Side-chain recognition in a minibinder for a VOC domain-containing protein

The target was a VOC domain-containing protein with this sequence: MSLELLGLDNVLLPVGDLAEAVDFYERAGFPLAFRLDEAGIAGLKVGTETPGVLLRQEDGLPHRPAGEWSPRLWIEVPDARKAAVELTSAGVVPGAPFSVSTGWTVELADPWGNILGFTDYLKRPSLARATATAGEHEPDREREPTAR

The starting minibinder was: GELSVEEHKKLYPILDKAGDKDGILELLKKALKYYKDHKDDSPEDSKEILELIRKIADKYPSVMWEELANN

Predicted complex (target, then binder):
Amino acid sequence: MSLELLGLDNVLLPVGDLAEAVDFYERAGFPLAFRLDEAGIAGLKVGTETPGVLLRQEDGLPHRPAGEWSPRLWIEVPDARKAAVELTSAGVVPGAPFSVSTGWTVELADPWGNILGFTDYLKRPSLARATATAGEHEPDREREPTAR
Amino acid sequence: GELSVEEHKKLYPILDKAGDKDGILELLKKALKYYKDHKDDSPEDSKEILELIRKIADKYPSVMWEELANN
């Protein structure tokens, strides 16, 4: 018997101020799902998936740069270099895009040093999540009848 | 009836040790209602109930999503 991992569930991120954090993450493309200010908690959607990111306010946590060994949360996007342009337009400052074996990635730190990455699979499209518009060029050839 | 703050706090470790996620969800619902009903009248009790809610969020984030995300 081996351990079966089913998927990434929740990522809990400490932040120093919940209102500031929600503003930052919404600009970074994470829609707000719920918010409970007096408990210092907010949930953010990651694409169409639930669960997602849980922000946890930690009183007294100052703004700080990311630590050298901070974990990274990488989120798939259709095009990381386009995501970098959109992030900049929304007023958040990402790092320079860089190439990886599967595609491109851009990283962004929040004010408290949590690191996000926006990564694509343009070099390995077979590993990418399908999108409704991208997946419809050949729907009839790839479609199989499902038994009910 | 409504549970006291102390009754909420005593139930959490029992439900947590049992791994009773449905019970934790019901406790969260009661704690959220308690906060809403008492936040202006009982500041110390409201602070304690919020600490319980934060403890639930730390260990049971899926329960938080179920109750609060409304979809």

All structures and outcomes here are computed predictions, not measurements, and real binding may differ.

The first round combined I53Y and L68M. The binder's Ile53 grazed Leu36, Ala39 and Ile41 of the target, while its Leu68 rested on target Phe34. Predicted affinity fell sharply, and the complex could not be modelled reliably. The bulky tyrosine may have lacked room, though its effect was not isolated. The starting design remained the parent for further substitutions.

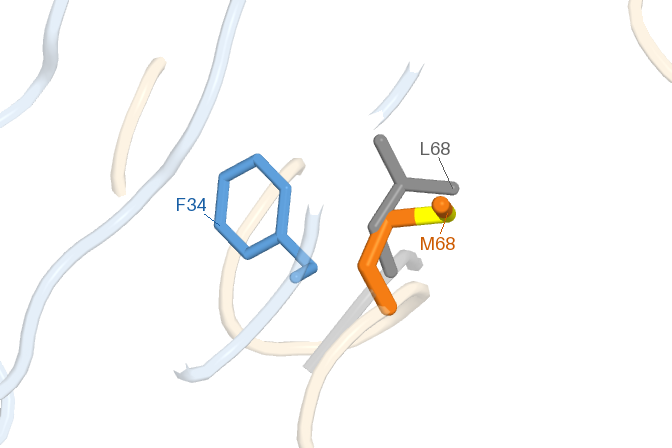
L68M beside target Phe34, with the old side chain gray, the new one orange and target residues blue. In every panel, a dashed line is a polar contact in that particular model; the text counts only contacts that most of the models share.

Round two paired I53L with A69R. Binder Ile53 lay near the same hydrophobic patch, and Ala69 brushed target Ala33 and Phe34. The calculation strongly disfavored the pair and found no dependable binding mode. Either the altered branching or a long, charged side chain near nonpolar surface could have been responsible.

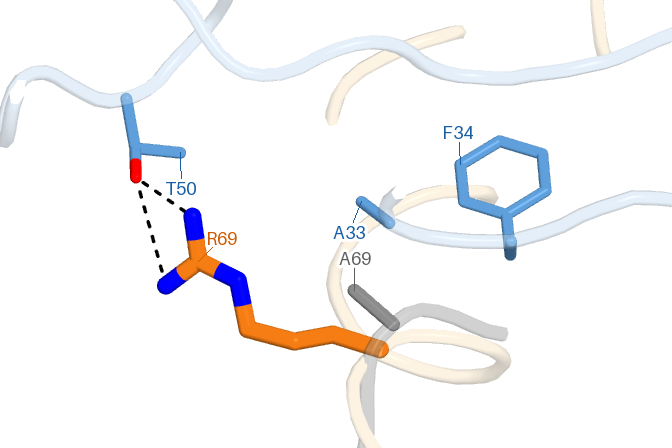
A69R with target Ala33, Phe34 and Thr50.

Next came D58T and W65F. The binder's Asp58 formed a salt bridge with target Arg56. Its Trp65 hydrogen-bonded to the target's Asn10 and lay against Ala33, Phe34, Gly43, Leu44, Thr50 and Gly52. The modelled interface improved greatly, and this variant became the parent. Thr58 hydrogen-bonded to Arg56, and Phe65 kept most of the tryptophan's packing. Binder Arg54 also gained a salt bridge to target Glu58, and binder Met64 reached Phe34. The smaller side chains may have let the helices seat better, but the credit cannot be divided.

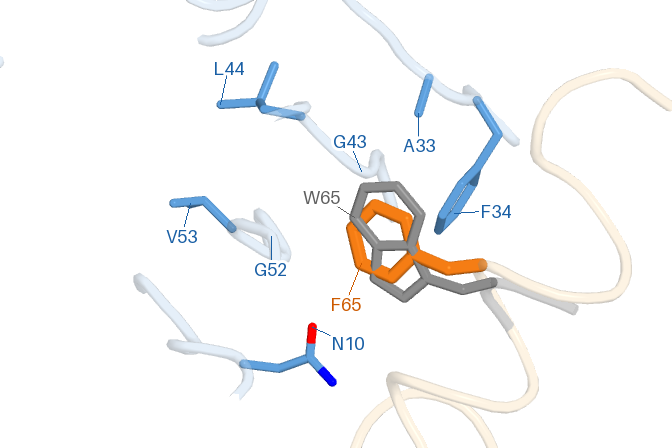
W65F among target Asn10, Ala33, Phe34, Gly43, Leu44, Gly52 and Val53.

In round four, L50I and M64F replaced a binder leucine lying against target Glu38 and Ala39 and the methionine on target Phe34. The variant was inferior by the score and was dropped. Ile50 kept the same partners, while Phe64 extended to the target's Leu36 and Ile41. Wider hydrophobic contact was evidently not enough; the ring or the β-branched isoleucine may have fitted awkwardly.

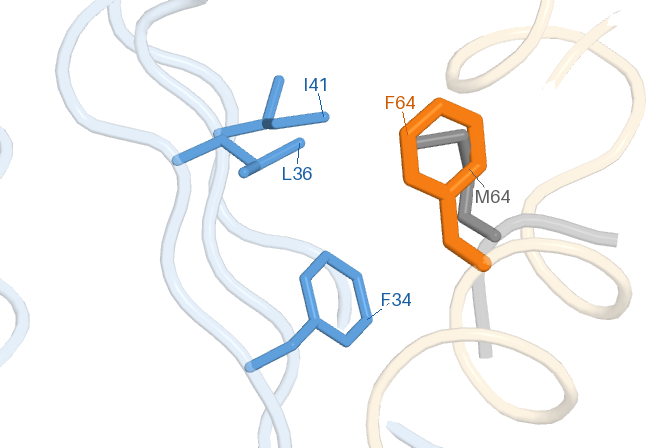
M64F beside target Phe34, Leu36 and Ile41.

L68M was then tried alone, at the binder leucine that rested on target Phe34. Predicted affinity was essentially unchanged, and the parent was retained. Methionine met the same ring, apparently as an equivalent hydrophobic partner. This pointed to I53Y as the likelier problem in the first round.

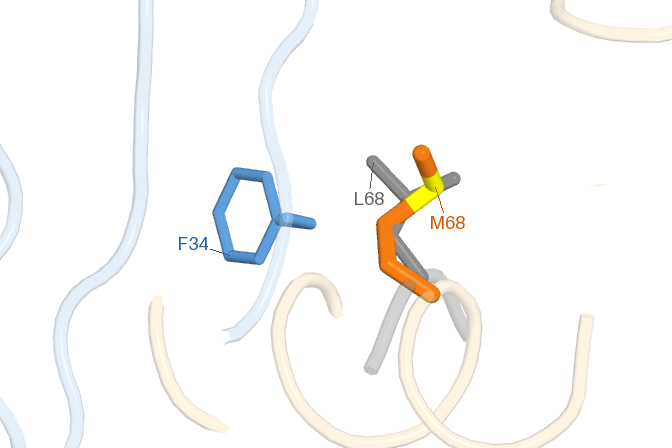
L68M next to target Phe34.

Round six introduced L32A and I53V. Binder Leu32 only skimmed target Leu36, and Ile53 made light contact with Leu36, Ala39 and Ile41. The pair was computed to be highly unfavorable. Ala32 had no lasting contact with the target and Val53 no longer reached Ile41, although binder Met64 now met Leu36. Such small losses hardly explain the result; the original side chains may also have supported the binder's own helix packing.

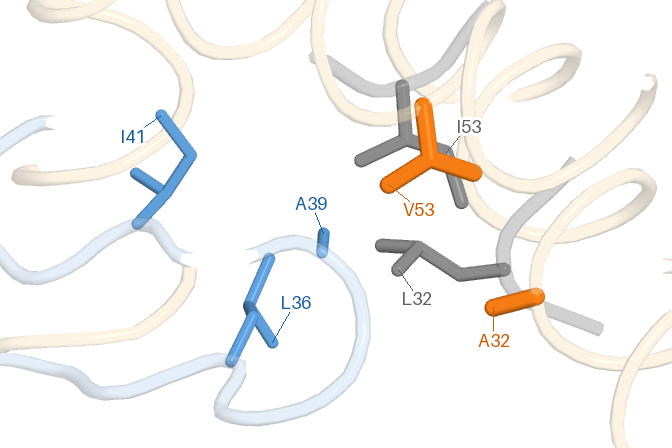
I53V and L32A near target Leu36, Ala39 and Ile41.

The single substitution M64A shortened the binder methionine that lay on target Phe34. Predicted affinity rose, and the variant became the parent. Ala64 only brushed the ring, but the binder's Pro61 gained packing against target Leu12. Less bulk probably let this helix settle more closely, consistent with the poor showing of the Phe64 variant.

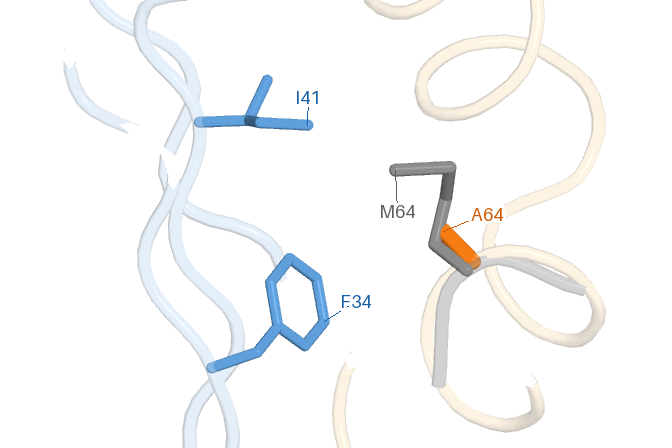
M64A with target Phe34 and Ile41.

Round eight combined L50F and R54Y. Binder Leu50 sat against target Glu38 and Ala39. Binder Arg54 hydrogen-bonded to the target backbone at Ala39, Gly40 and Gln57 and formed the salt bridge with Glu58, despite lying against the positively charged Arg56. The calculation heavily disfavored the variant, whose placement became uncertain. Tyrosine cannot reproduce arginine's charge and spread of hydrogen-bond donors, a plausible cause, though Phe50 may have contributed.

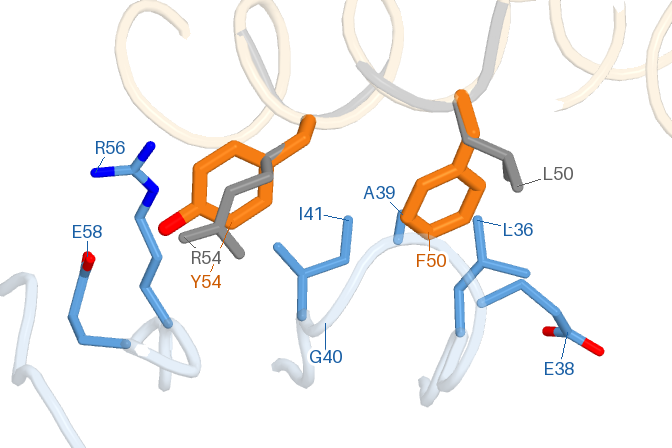
R54Y and L50F, overlaid on the parent's pose, near target Glu38, Ala39, Gly40, Arg56 and Glu58.

P43E and E48R followed, at binder positions with no persistent contact with the target. The score was about level, so the parent stayed. Neither new side chain engaged the target, which probably explains why the altered charges mattered so little.

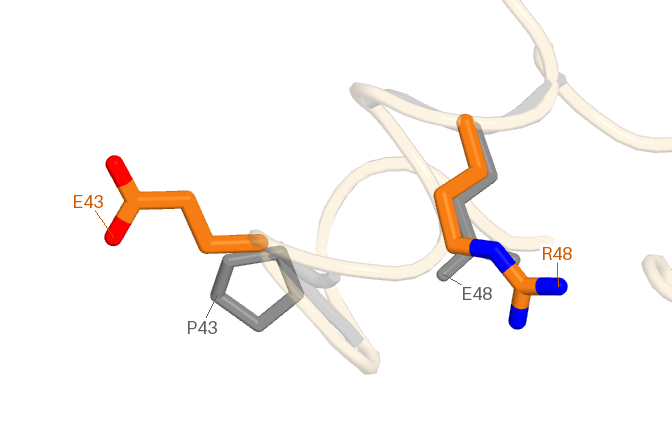
P43E and E48R, with no target residue close enough to be drawn.

Round ten joined R54L to A64Y. The binder's Arg54 held its polar network, and its Ala64 lightly touched target Phe34. Predicted affinity dropped steeply, with no trustworthy arrangement of the complex. Leucine could supply neither side-chain hydrogen bonds nor charge, and tyrosine restored bulk where trimming had helped, so both were suspect.

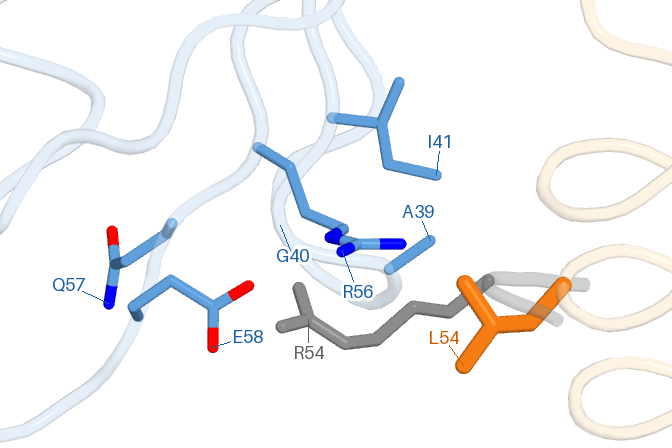
R54L with target Ala39, Gly40, Arg56, Gln57 and Glu58.

R54P was next paired with S62D, changing the same arginine and a binder serine that grazed target Asn10. The modelled interface deteriorated severely. Pro54 made only glancing contacts with the target's Ala39, Ile41 and Arg56, while Asp62 stayed loosely beside Asn10. Binder Ile53 and Thr58 gained packing on target Ala39 and Leu12, respectively, which apparently could not replace the polar network. Proline may also have distorted the helix.

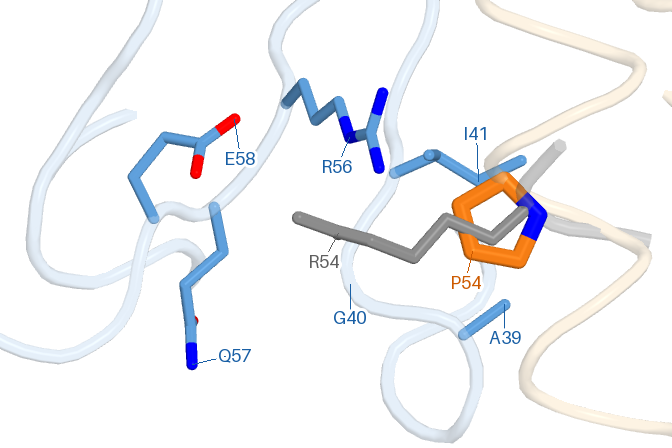
R54P facing target Ala39, Gly40, Ile41, Arg56, Gln57 and Glu58.

Round twelve tested R54Q with L68F, at the binder arginine bridging to target Glu58 and the leucine on target Phe34. The result was inferior by the score. Gln54 kept a backbone hydrogen bond to target Ala39, but not the bonds to Gly40 and Gln57 or the salt bridge. Phe68 spread onto target Leu36 and Ile41, while the binder's Thr58, Pro61 and Ala69 lost packing. Glutamine's partial imitation of arginine may explain why this decline was milder than with the earlier replacements.

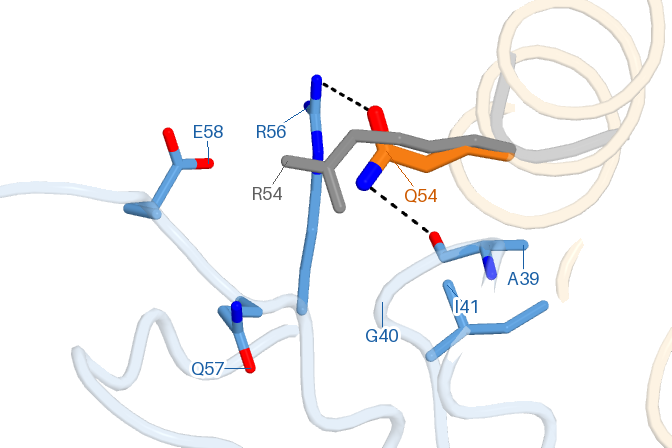
R54Q near target Ala39, Gly40, Arg56, Gln57 and Glu58.

With L50N and A69V, the changes fell on the binder leucine beside target Glu38 and Ala39 and the alanine resting on target Ala33. The pair was computed to be unfavorable. Asn50 kept the same neighbors, and Val69 only skimmed Ala33 and Phe34, although binder Ile53 and Leu68 gained packing on target Ala39 and Leu36, respectively. A polar amide may have suited that surface less well than leucine, or valine may have been too broad to sit closely.

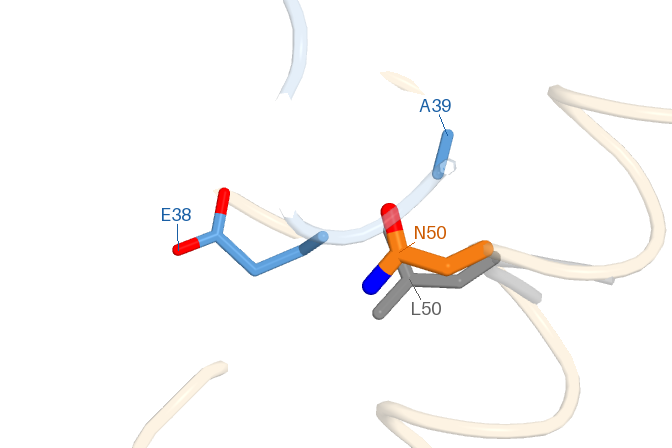
L50N against target Glu38 and Ala39.

Round fourteen made the substitutions S62Y and F65Y. Binder Ser62 lay near target Asn10, and Phe65 nestled among the target's Asn10, Ala33, Phe34, Gly43, Leu44, Gly52 and Val53. Predicted affinity fell by a wide margin. Tyr62 hydrogen-bonded to the target backbone at Thr50, and Tyr65 did so at Leu44, Gly52 and Val53. However, binder Pro61 moved from target Leu12 to Pro51, and Ala69 lost its packing on Ala33. The new bonds seem to have come at the cost of displacing the helix.

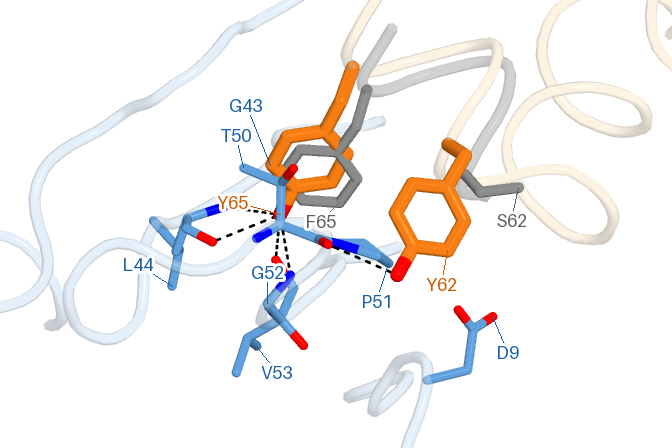
F65Y and S62Y with target Gly43, Leu44, Thr50, Pro51, Gly52 and Val53.

Then L68M was combined with N70D. The binder's Leu68 lay on target Phe34, and its Asn70 had no stable partner on the target. The calculation favored this variant, which became the parent. Met68 covered target Phe34, Leu36 and Ile41, and Asp70 made a backbone-to-backbone hydrogen bond with Ala33. Binder Leu50 and Ile53 also gained packing on Leu36, as did Ala64 on Phe34. Since L68M had been neutral when Met64 was present, the benefit may have come from Asp70, from the room left by Ala64, or from both.

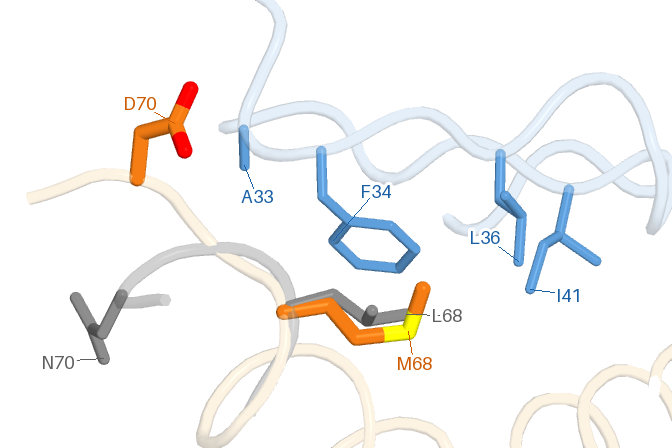
L68M and N70D beside target Ala33, Phe34, Leu36 and Ile41.

Round sixteen paired T58E with F65Y. Binder Thr58 rested against target Arg56, and Phe65 occupied its pocket. The modelled interface deteriorated badly. The new glutamate formed a salt bridge with Arg56, and Tyr65 hydrogen-bonded to the target backbone at Leu44 and Val53, but binder Pro61 again lost its packing on Leu12. That recurrence suggests the pocket could not take a hydroxyl without shifting the helix, although T58E may have shared the blame.

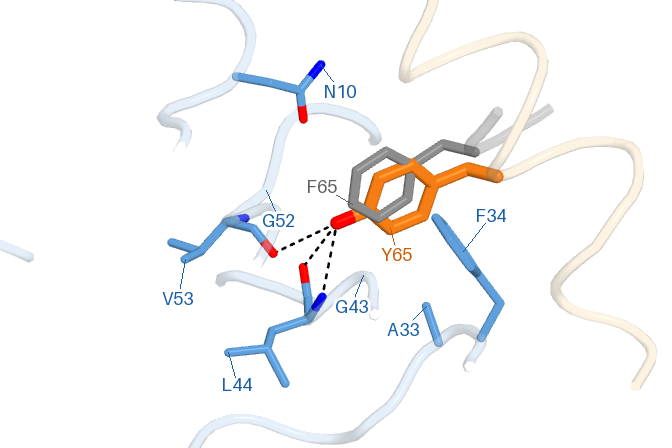
F65Y among target Asn10, Ala33, Phe34, Gly43, Leu44, Gly52 and Val53.

R54F and S62Y replaced the binder arginine bonded to the target's backbone and Glu58, and the serine at the edge of target Asn10. The variant was far inferior by the score and could not be positioned with confidence. Loss of the arginine's polar bonds was again a likely cause, though Tyr62 had also appeared in an earlier poor variant.

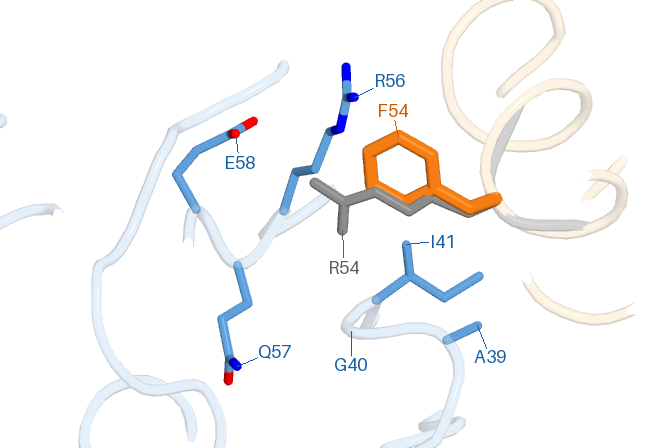
R54F, overlaid on the parent's pose, with target Ala39, Gly40, Arg56, Gln57 and Glu58.

The best design came from round fifteen and carried D58T, M64A, W65F, L68M and N70D. Its interface was modelled with confidence, and its predicted affinity was far above that of the starting design. Its sequence was: GELSVEEHKKLYPILDKAGDKDGILELLKKALKYYKDHKDDSPEDSKEILELIRKIATKYPSVAFEEMADN

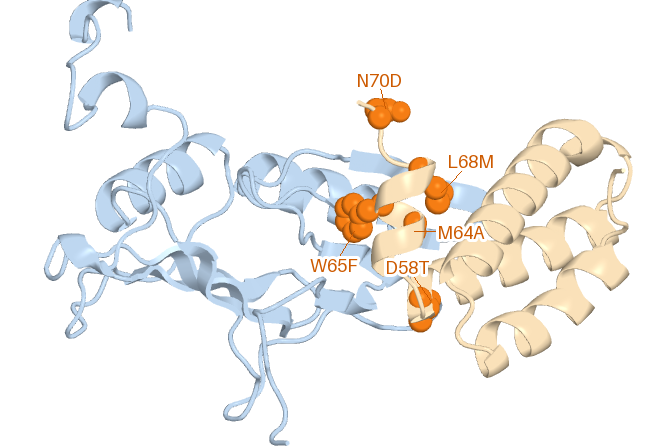
The whole final complex, with the target pale blue, the binder pale orange and side chains that differ from the start as orange spheres.

For this target, the predictions favored two binder anchors: Arg54, bonding to the target's Glu58 and its backbone at Ala39, Gly40 and Gln57, and Phe65, filling the pocket around target Phe34, Gly43, Leu44 and Gly52. Between them, the binder's aliphatic Leu50, Ile53 and Met68 covered the hydrophobic surface around target Leu36. Compact binder residues were preferred elsewhere, with Ala64 on target Phe34, Ala69 on Ala33, Pro61 on Asn10 and Leu12, and Thr58 against Arg56, while Asp70 added a backbone bond to Ala33.

The calculations disfavored every variant that replaced binder Arg54, Leu50 or Ile53, or put an aromatic ring at 64 or tyrosine at 62 or 65, although these changes always came in pairs. Extra hydrogen bonds or a salt bridge to target Arg56 did not ensure a predicted gain. What the predictions favored was a close, unobstructed hydrophobic fit with the arginine's polar network intact.